Designing a minibinder against nicotinamidase

The target is nicotinamidase from Aculeata.

Target sequence: MEVKCNQSTVVEKKKWSIEKFLAEFDLSEKDGNLNYANFHSICVTLFYPNEIKQDEWRIREIFCSFDLNKDGILQQQEWKTFCDWLRVILEPVDALLIVDIQNDFIDGSLALRTCEAKQDGIDVVEPINYLLKNGLFDKIIYSLDWHPENHISFYENLHLRELHPDSKVTKDNAKLFDTVVFADPYLEQILWPKHCVMNTWGSQLHKDLLITPNSVQVRKGQNSDMDAYSVFYNNNYKKTMELQKILNELGVTRIFVCGLAYDVCVKFTCLDGLQLGHAVAVIDDCCRGVSVPNIEKTKKLIHENGGLITNSHDVLEMINEGKRSLIMSHQIAKTMICCHAANCMN

Starting binder sequence: MSKEEFLKKIAEELFEQFIEYFFDFSSIRYRNPDYDEEELFQLALRFLRHHVLRHPGGPSRFKNLSDSDIEFIARQILDMFLDRVSN

Backbone model:
Amino acid sequence: MEVKCNQSTVVEKKKWSIEKFLAEFDLSEKDGNLNYANFHSICVTLFYPNEIKQDEWRIREIFCSFDLNKDGILQQQEWKTFCDWLRVILEPVDALLIVDIQNDFIDGSLALRTCEAKQDGIDVVEPINYLLKNGLFDKIIYSLDWHPENHISFYENLHLRELHPDSKVTKDNAKLFDTVVFADPYLEQILWPKHCVMNTWGSQLHKDLLITPNSVQVRKGQNSDMDAYSVFYNNNYKKTMELQKILNELGVTRIFVCGLAYDVCVKFTCLDGLQLGHAVAVIDDCCRGVSVPNIEKTKKLIHENGGLITNSHDVLEMINEGKRSLIMSHQIAKTMICCHAANCMN
Amino acid sequence: MSKEEFLKKIAEELFEQFIEYFFDFSSIRYRNPDYDEEELFQLALRFLRHHVLRHPGGPSRFKNLSDSDIEFIARQILDMFLDRVSN
Repeated sequence: MEVKCNQSTVVEKKKWSIEKFLAEFDLSEKDGNLNYANFHSICVTLFYPNEIKQDEWRIREIFCSFDLNKDGILQQQEWKTFCDWLRVILEPVDALLIVDIQNDFIDGSLALRTCEAKQDGIDVVEPINYLLKNGLFDKIIYSLDWHPENHISFYENLHLRELHPDSKVTKDNAKLFDTVVFADPYLEQILWPKHCVMNTWGSQLHKDLLITPNSVQVRKGQNSDMDAYSVFYNNNYKKTMELQKILNELGVTRIFVCGLAYDVCVKFTCLDGLQLGHAVAVIDDCCRGVSVPNIEKTKKLIHENGGLITNSHDVLEMINEGKRSLIMSHQIAKTMICCHAANCMN
Repeated sequence: MSKEEFLKKIAEELFEQFIEYFFDFSSIRYRNPDYDEEELFQLALRFLRHHVLRHPGGPSRFKNLSDSDIEFIARQILDMFLDRVSN
């Protein structure tokens, strides 16, 4: 379409030498100390002004978590801990996790526009493609629901298994989207329309979604007797997916999550990542879901568990222009000091 | 079976999943995995509360568990973990 492309300044992913950064504050990594006022000044340099204004308590909490002897100065081992935290923040390793953008959730048997919220799954494709074209992510990961024909999650398969007496919904009165309780294993299961059957059009990634070179695809939900909403764990918390290995091998420090459904697979993926101690941001404008009330509860839960609710514009600033979130960096601090949790929780 | 026997059975059923969680939790690049017993107990609590509160099947599997029941299960998991690492 355009004959010429404006040659803008290429924004390299900003990784700062901790030595050069500290020198701007007349500090040295080898032998330093830091009071709260100087720590606060460093945070003002690093993080979004709006987050500092709204969440100043986080700055105090991070400082206090590093100040083990409570003398108001980070020195010796406390200074080393601060430097380790700062190095992680100055040298981010970013992953984009694109959840379940598959034909059945957009145009097929479980098209989100037919659900309670009447949200259209296609609406995530353009903004995600924009991130893929313009974002300097270190890793792109796609997840896919990948179910056998006899999968437990399908309403159409209800006749294949016995319900537990605890199930308030019986086979005689069950409707799509009802929750039943199966007997063996004892399991609560939402009954979804048959969807994402392996090796069908419904399970394919949508044709308009860009697939980047050197990306990875992670399949989930292959076990006929166990659903898998999260990309980290199946619904009974067994690890049958390779996501954590991929993240560890690259040394990922920030996970940006988008896709379908906001209040189902995206929700549980974000919460699992946060519970493991990852810094997680959900990209609000790149997610669509089933139920508006459940989407709002999902955002509240993610925030309460240390996650960032962000948008595609701010993501590009963070990964291309060296902007940093106080919320995500607070989560990194909590994860870093977790092996000293008893000291911090007293 | 008694309540105590029931809770011990839950701990036994969850133990291998806790081991997988422990390694995943400890594997994050910037985390120091050198834990004392209290930290391991808190990690077992974190694991259990994740299963009870956020696992899609958790409410049906863990219905009627109190905070003290969860703490008892966490203590059993810790005991099994310490026994495992001493061998």

All structures and binding effects described here are computed predictions, not measurements.

1. Following P56L+G57H, how does the binder compare with the starting design, our first incumbent? Result: It is predicted to bind far worse. In the incumbent's helix 3, P56 rests against target Y229, N235 and F268, and G57 grazes L187, E188 and N235. The mutant has no reliable placement on the target. Replacing rigid proline and tiny glycine may distort or crowd this spot, but neither change is tested alone.

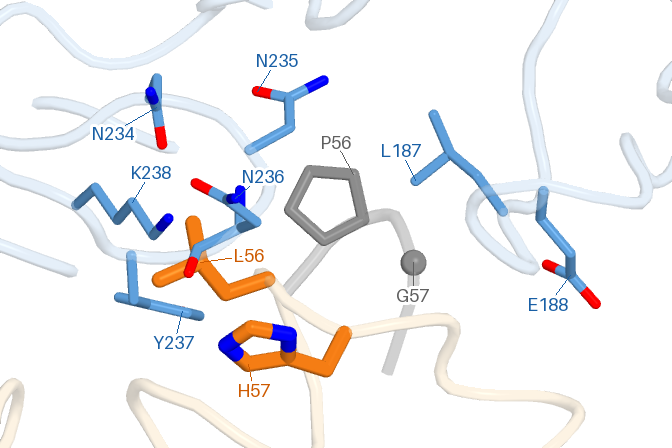
P56L+G57H laid onto the earlier design's pose near target L187, E188 and N235, with old side chains gray, new ones orange and target residues blue. Only one of the repeated predictions is pictured each time, with dashes for its possible hydrogen bonds; the description keeps to bonds found in a majority of the models.

2. Does Y21F+F25Y cost us anything in binding? Result: No, it gains predicted binding and becomes the incumbent. Both helix 1 rings stay against target L276. Position 21 gives up its hydrogen bond to the target's Q275 backbone, and position 25 leaves C338, while the binder's D24 backbone gains a hydrogen bond to target Q244. The bond to Q275 appears dispensable, though the credit belongs to the pair.

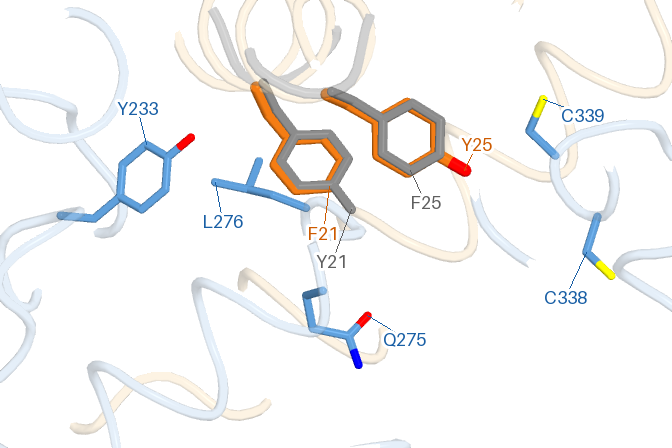
Y21F+F25Y beside target Q275, L276 and C338.

3. Would R31T+E39Y leave the target bound more firmly than the incumbent does? Result: No, less firmly, by prediction. The binder's loop residue R31 hydrogen-bonds to the target's L276 backbone and lies against T335, whereas the short threonine only brushes T335. In helix 2, position 39 trades target H340 for C338. Binder S27 also loses its hydrogen bonds to target Q244 and N248. Arginine's reach may matter, but either change could be responsible.

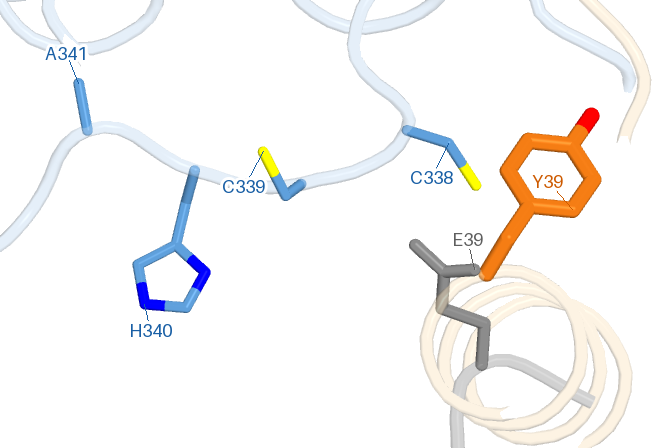
E39Y near target C338, C339 and H340.

4. If we swap in R29S, does the binder hold the target any differently? Result: Yes, it loses hold in the model. R29, in the binder's loop, hydrogen-bonds to the backbone of target G251, which serine scarcely reaches. Binder D24 and S27 also lose their bonds to target Q244. Since this change stands alone, it suggests that the long arginine helps secure the loop and its neighbours.

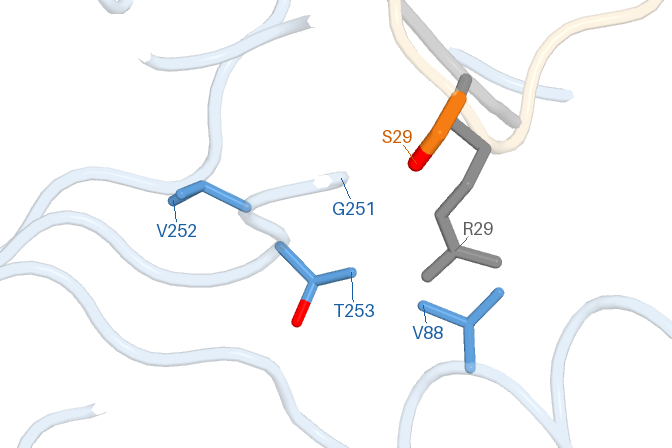
R29S near target G251, V252 and T253.

5. Following F21H+Q42D, how does the binder compare with the incumbent? Result: It is expected to bind far worse. Histidine keeps helix 1's contact with target L276 and adds Q275, but binder H51 and V52 lose interactions around target Y233 and Y237. Position 42, in helix 2, makes no lasting target contact before or after. A polar ring may suit leucine less well than phenylalanine does, though Q42D could also contribute.

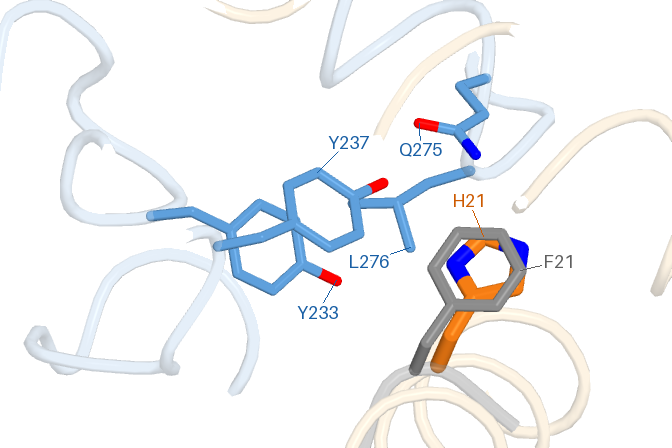
F21H among target Y233, Y237, Q275 and L276.

6. Does H50Y cost us anything in binding? Result: No cost; predicted binding holds, and the incumbent stays. In helix 2, H50 leans on target Q275. The longer tyrosine keeps that contact, reaches L271 and D272, and hydrogen-bonds to both their backbones and to the D272 side chain. These additions bring no clear gain, perhaps because polar groups must give up bonds to water to form them.

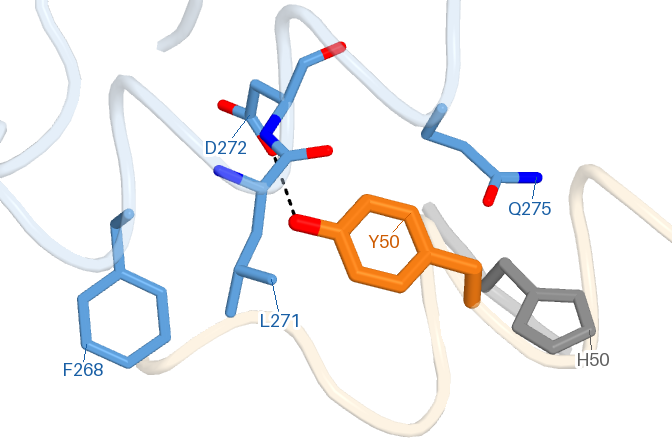
H50Y beside target L271, D272 and Q275.

7. Would Q17W+Y30V leave the target bound more firmly? Result: No, far less firmly in the model. In helix 1, tryptophan keeps Q17's contacts with target Y237 and K238 and adds a hydrogen bond to the Y237 backbone. In the loop, Y30 nestles among target V88, T253, I332 and T335, whereas valine only skims V88. Vacating this largely nonpolar patch is the likelier cause, although the changes are not separated.

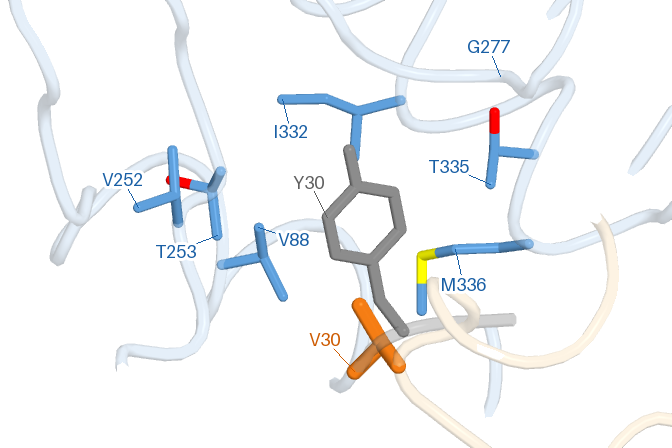
Y30V near target V88, T253, I332 and T335.

8. If we swap in E38Y, does the binder hold on any differently? Result: Not really; the prediction is about the same, so the incumbent stays. Neither glutamate nor tyrosine at this helix 2 position engages the target consistently, which probably explains why exchanging a charge for a ring matters so little.

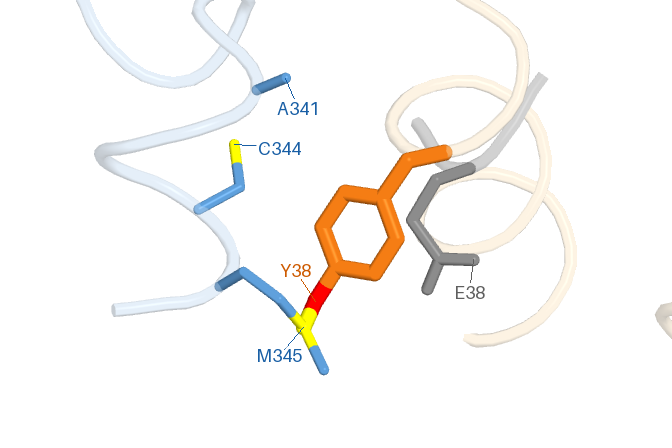
E38Y with target A341, C344 and M345.

9. Following R54E, how does the binder compare with the incumbent? Result: It is predicted to bind comparably, and the change is not kept. R54, in helix 2, touches target L271 and hydrogen-bonds to N305, while glutamate merely grazes F268. Binder H50 picks up L271 and a hydrogen bond to target D272, which may offset the loss.

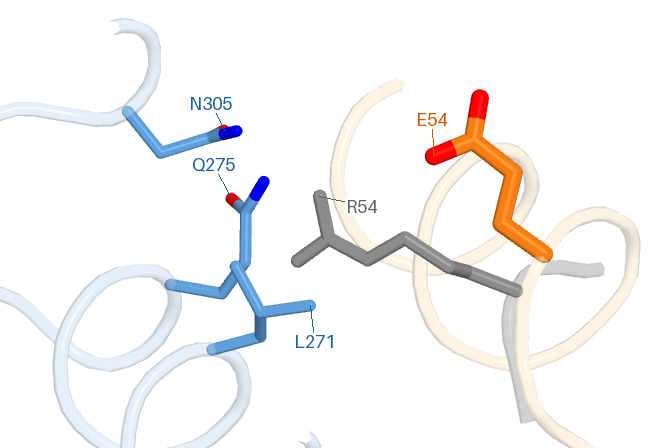
R54E near target L271, Q275 and N305.

10. Does N32S+G57F cost us anything in binding? Result: Yes, predicted binding is lost. Loop position 32 only brushes target M336 either way. In helix 3, G57 makes a backbone-to-backbone hydrogen bond with target N235; phenylalanine loses it and settles against I190 and Y229. Binder R31 also loses its bond to the target's L276 backbone. The bulky ring may shift the binder, but N32S cannot be excluded.

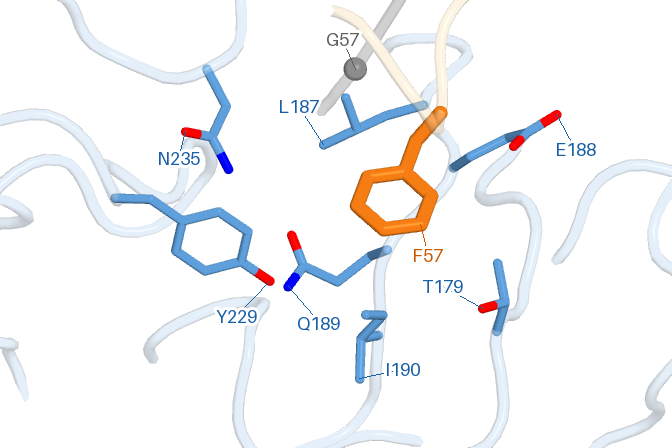
G57F near target I190, Y229 and N235.

11. Would E38D leave the target bound more firmly? Result: No, about as firmly by prediction, so the incumbent stands. The shorter acid, like glutamate, has no stable partner on the target. Together with E38Y, this suggests that helix 2 has some freedom here.

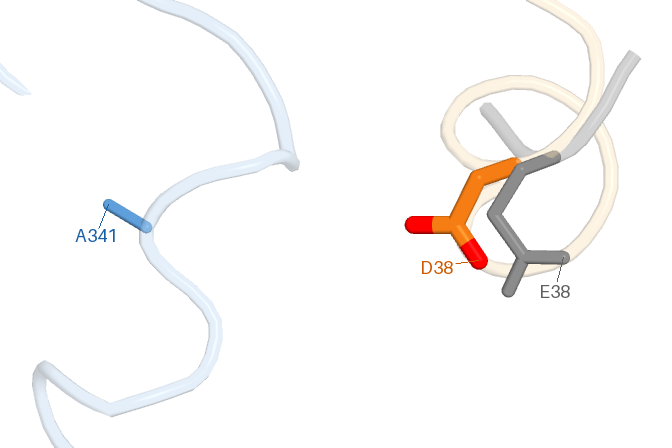
E38D with target A341.

12. If we swap in F21M+E38F, does the binder hold on any differently? Result: Yes, its modelled hold is far weaker. Methionine still meets target L276 from helix 1, and position 38 remains out of steady contact. However, binder D24 and S27 lose hydrogen bonds to target Q244, and binder H51 loses its bond to the Y237 backbone. Since position 38 tolerates tyrosine, suspicion falls on trading the ring at 21 for a flexible chain, though this remains an inference.

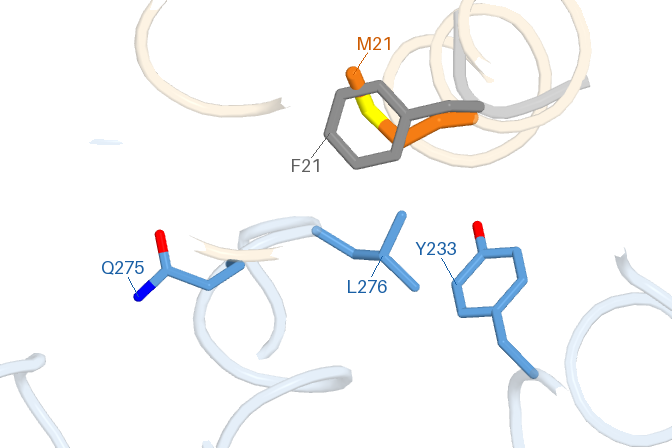
F21M beside target Y233, Q275 and L276.

13. Following E20D, how does the binder compare with the incumbent? Result: Its computed binding is comparable, and the incumbent stays. E20, in helix 1, lightly touches target K238 and K239, and aspartate sits more closely against K239. Both offer a negative charge near these lysines, which may be why either serves.

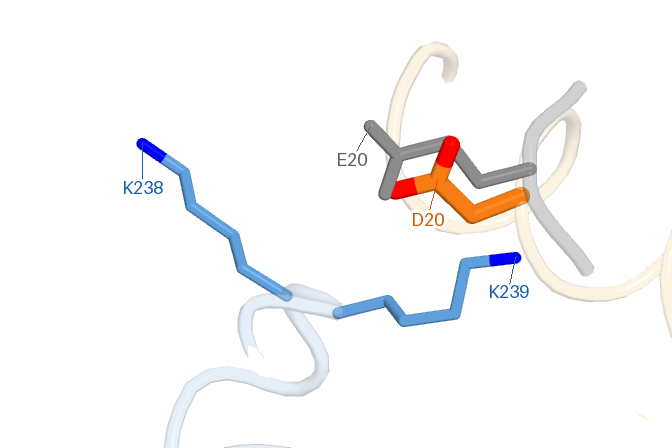
E20D beside target K238 and K239.

14. Does H51Y+G57E cost us anything in binding? Result: No cost; predicted binding holds, but the pair is not adopted. In helix 2, H51 touches target Y233 and Y237 and hydrogen-bonds to the Y237 backbone. Tyrosine stays against Y237 but bonds to N236 instead. In helix 3, glutamate gives up G57's bond to target N235 and skims T179 and E188. Glycine thus seems replaceable, at least alongside H51Y.

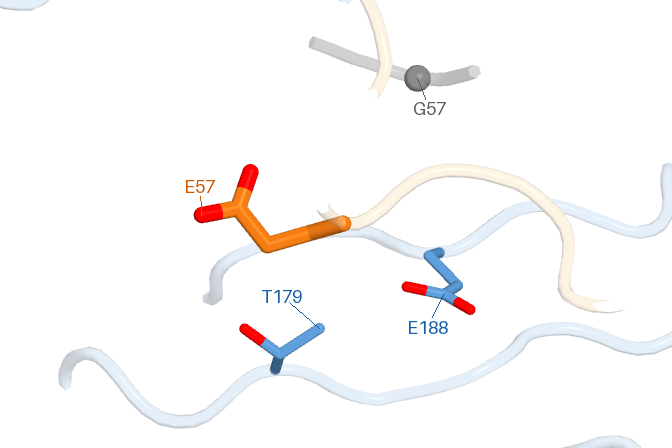
G57E near target T179 and E188, with the old binder laid onto the new pose.

15. Would D24F+I28L leave the target bound more firmly? Result: No, far less firmly by prediction. In helix 1, D24 forms a salt bridge with target K239 and hydrogen-bonds to Y233 and, through its backbone, Q244. Loop residue I28 fits against target L276, G277, H278 and T335. The mutant cannot be placed with any certainty. Phenylalanine cannot supply aspartate's charge or side-chain hydrogen bond, a plausible cause, but leucine's different branching may also hurt.

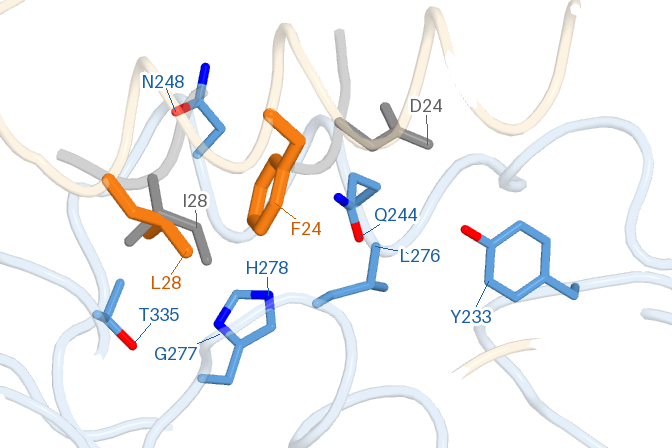
D24F+I28L among target Y233, Q244, L276 and H278.

16. If we swap in P59L, does the binder hold on any differently? Result: Yes, it is predicted to hold on better and becomes the incumbent. Neither residue at this helix 3 position keeps contact with the target, but binder K63 gains a salt bridge with target E188. The benefit is probably indirect: leucine may let the helix settle in a way that proline prevents.

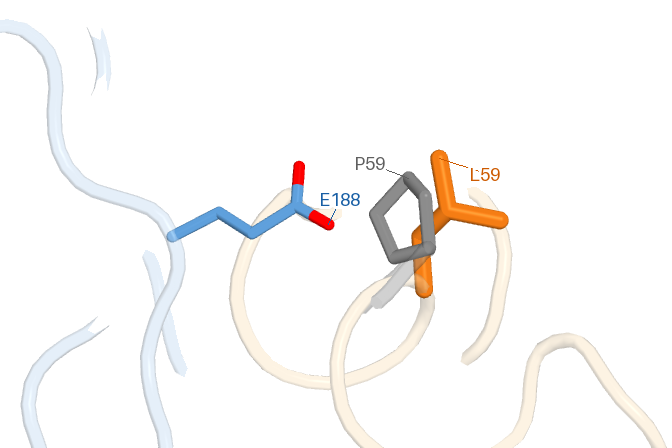
P59L with target E188.

The best design overall carries Y21F+F25Y+P59L. It is predicted to bind far better than the start, with a confidently modelled interface.

Final binder sequence: MSKEEFLKKIAEELFEQFIEFFFDYSSIRYRNPDYDEEELFQLALRFLRHHVLRHPGGLSRFKNLSDSDIEFIARQILDMFLDRVSN

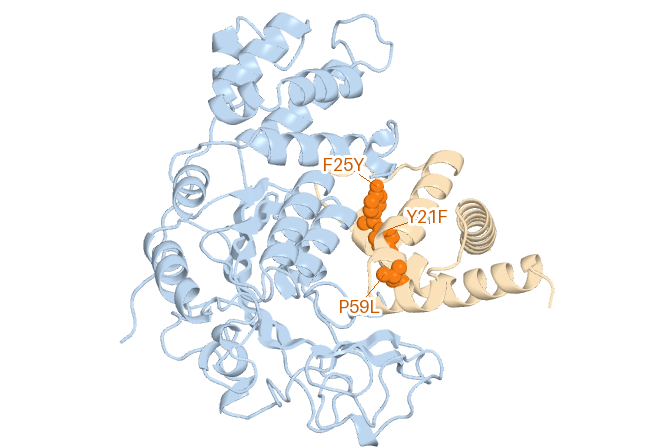
The whole final complex, with the target pale blue, the binder pale orange and side chains that differ from the start as orange spheres.

What does this target want from a binder? The predictions favor nonpolar cover for target L276, supplied by binder F21, Y25 and I28, and a large ring at binder position 30 for the patch around target V88 and I332. Around these, they favor an acid at 24 for target K239, a small hydrogen-bonding residue at 27 for Q244 and N248, and long arginines at 29 and 31 to reach the target backbone at G251 and L276.

Further along the binder, they favor keeping a ring at 51 against target Y237, proline at 56 against Y229 and F268, and leucine at 59, with K63 meeting target E188. Binder positions 20, 38, 50 and 54 accept the single changes tried without clear gain or loss.

The predictions argue most directly against shortening R29 to serine. They also discourage histidine or methionine at 21, phenylalanine at 24, small residues at 30 and 31, leucine at 56 and rings at 57, although each of these warnings comes from paired changes.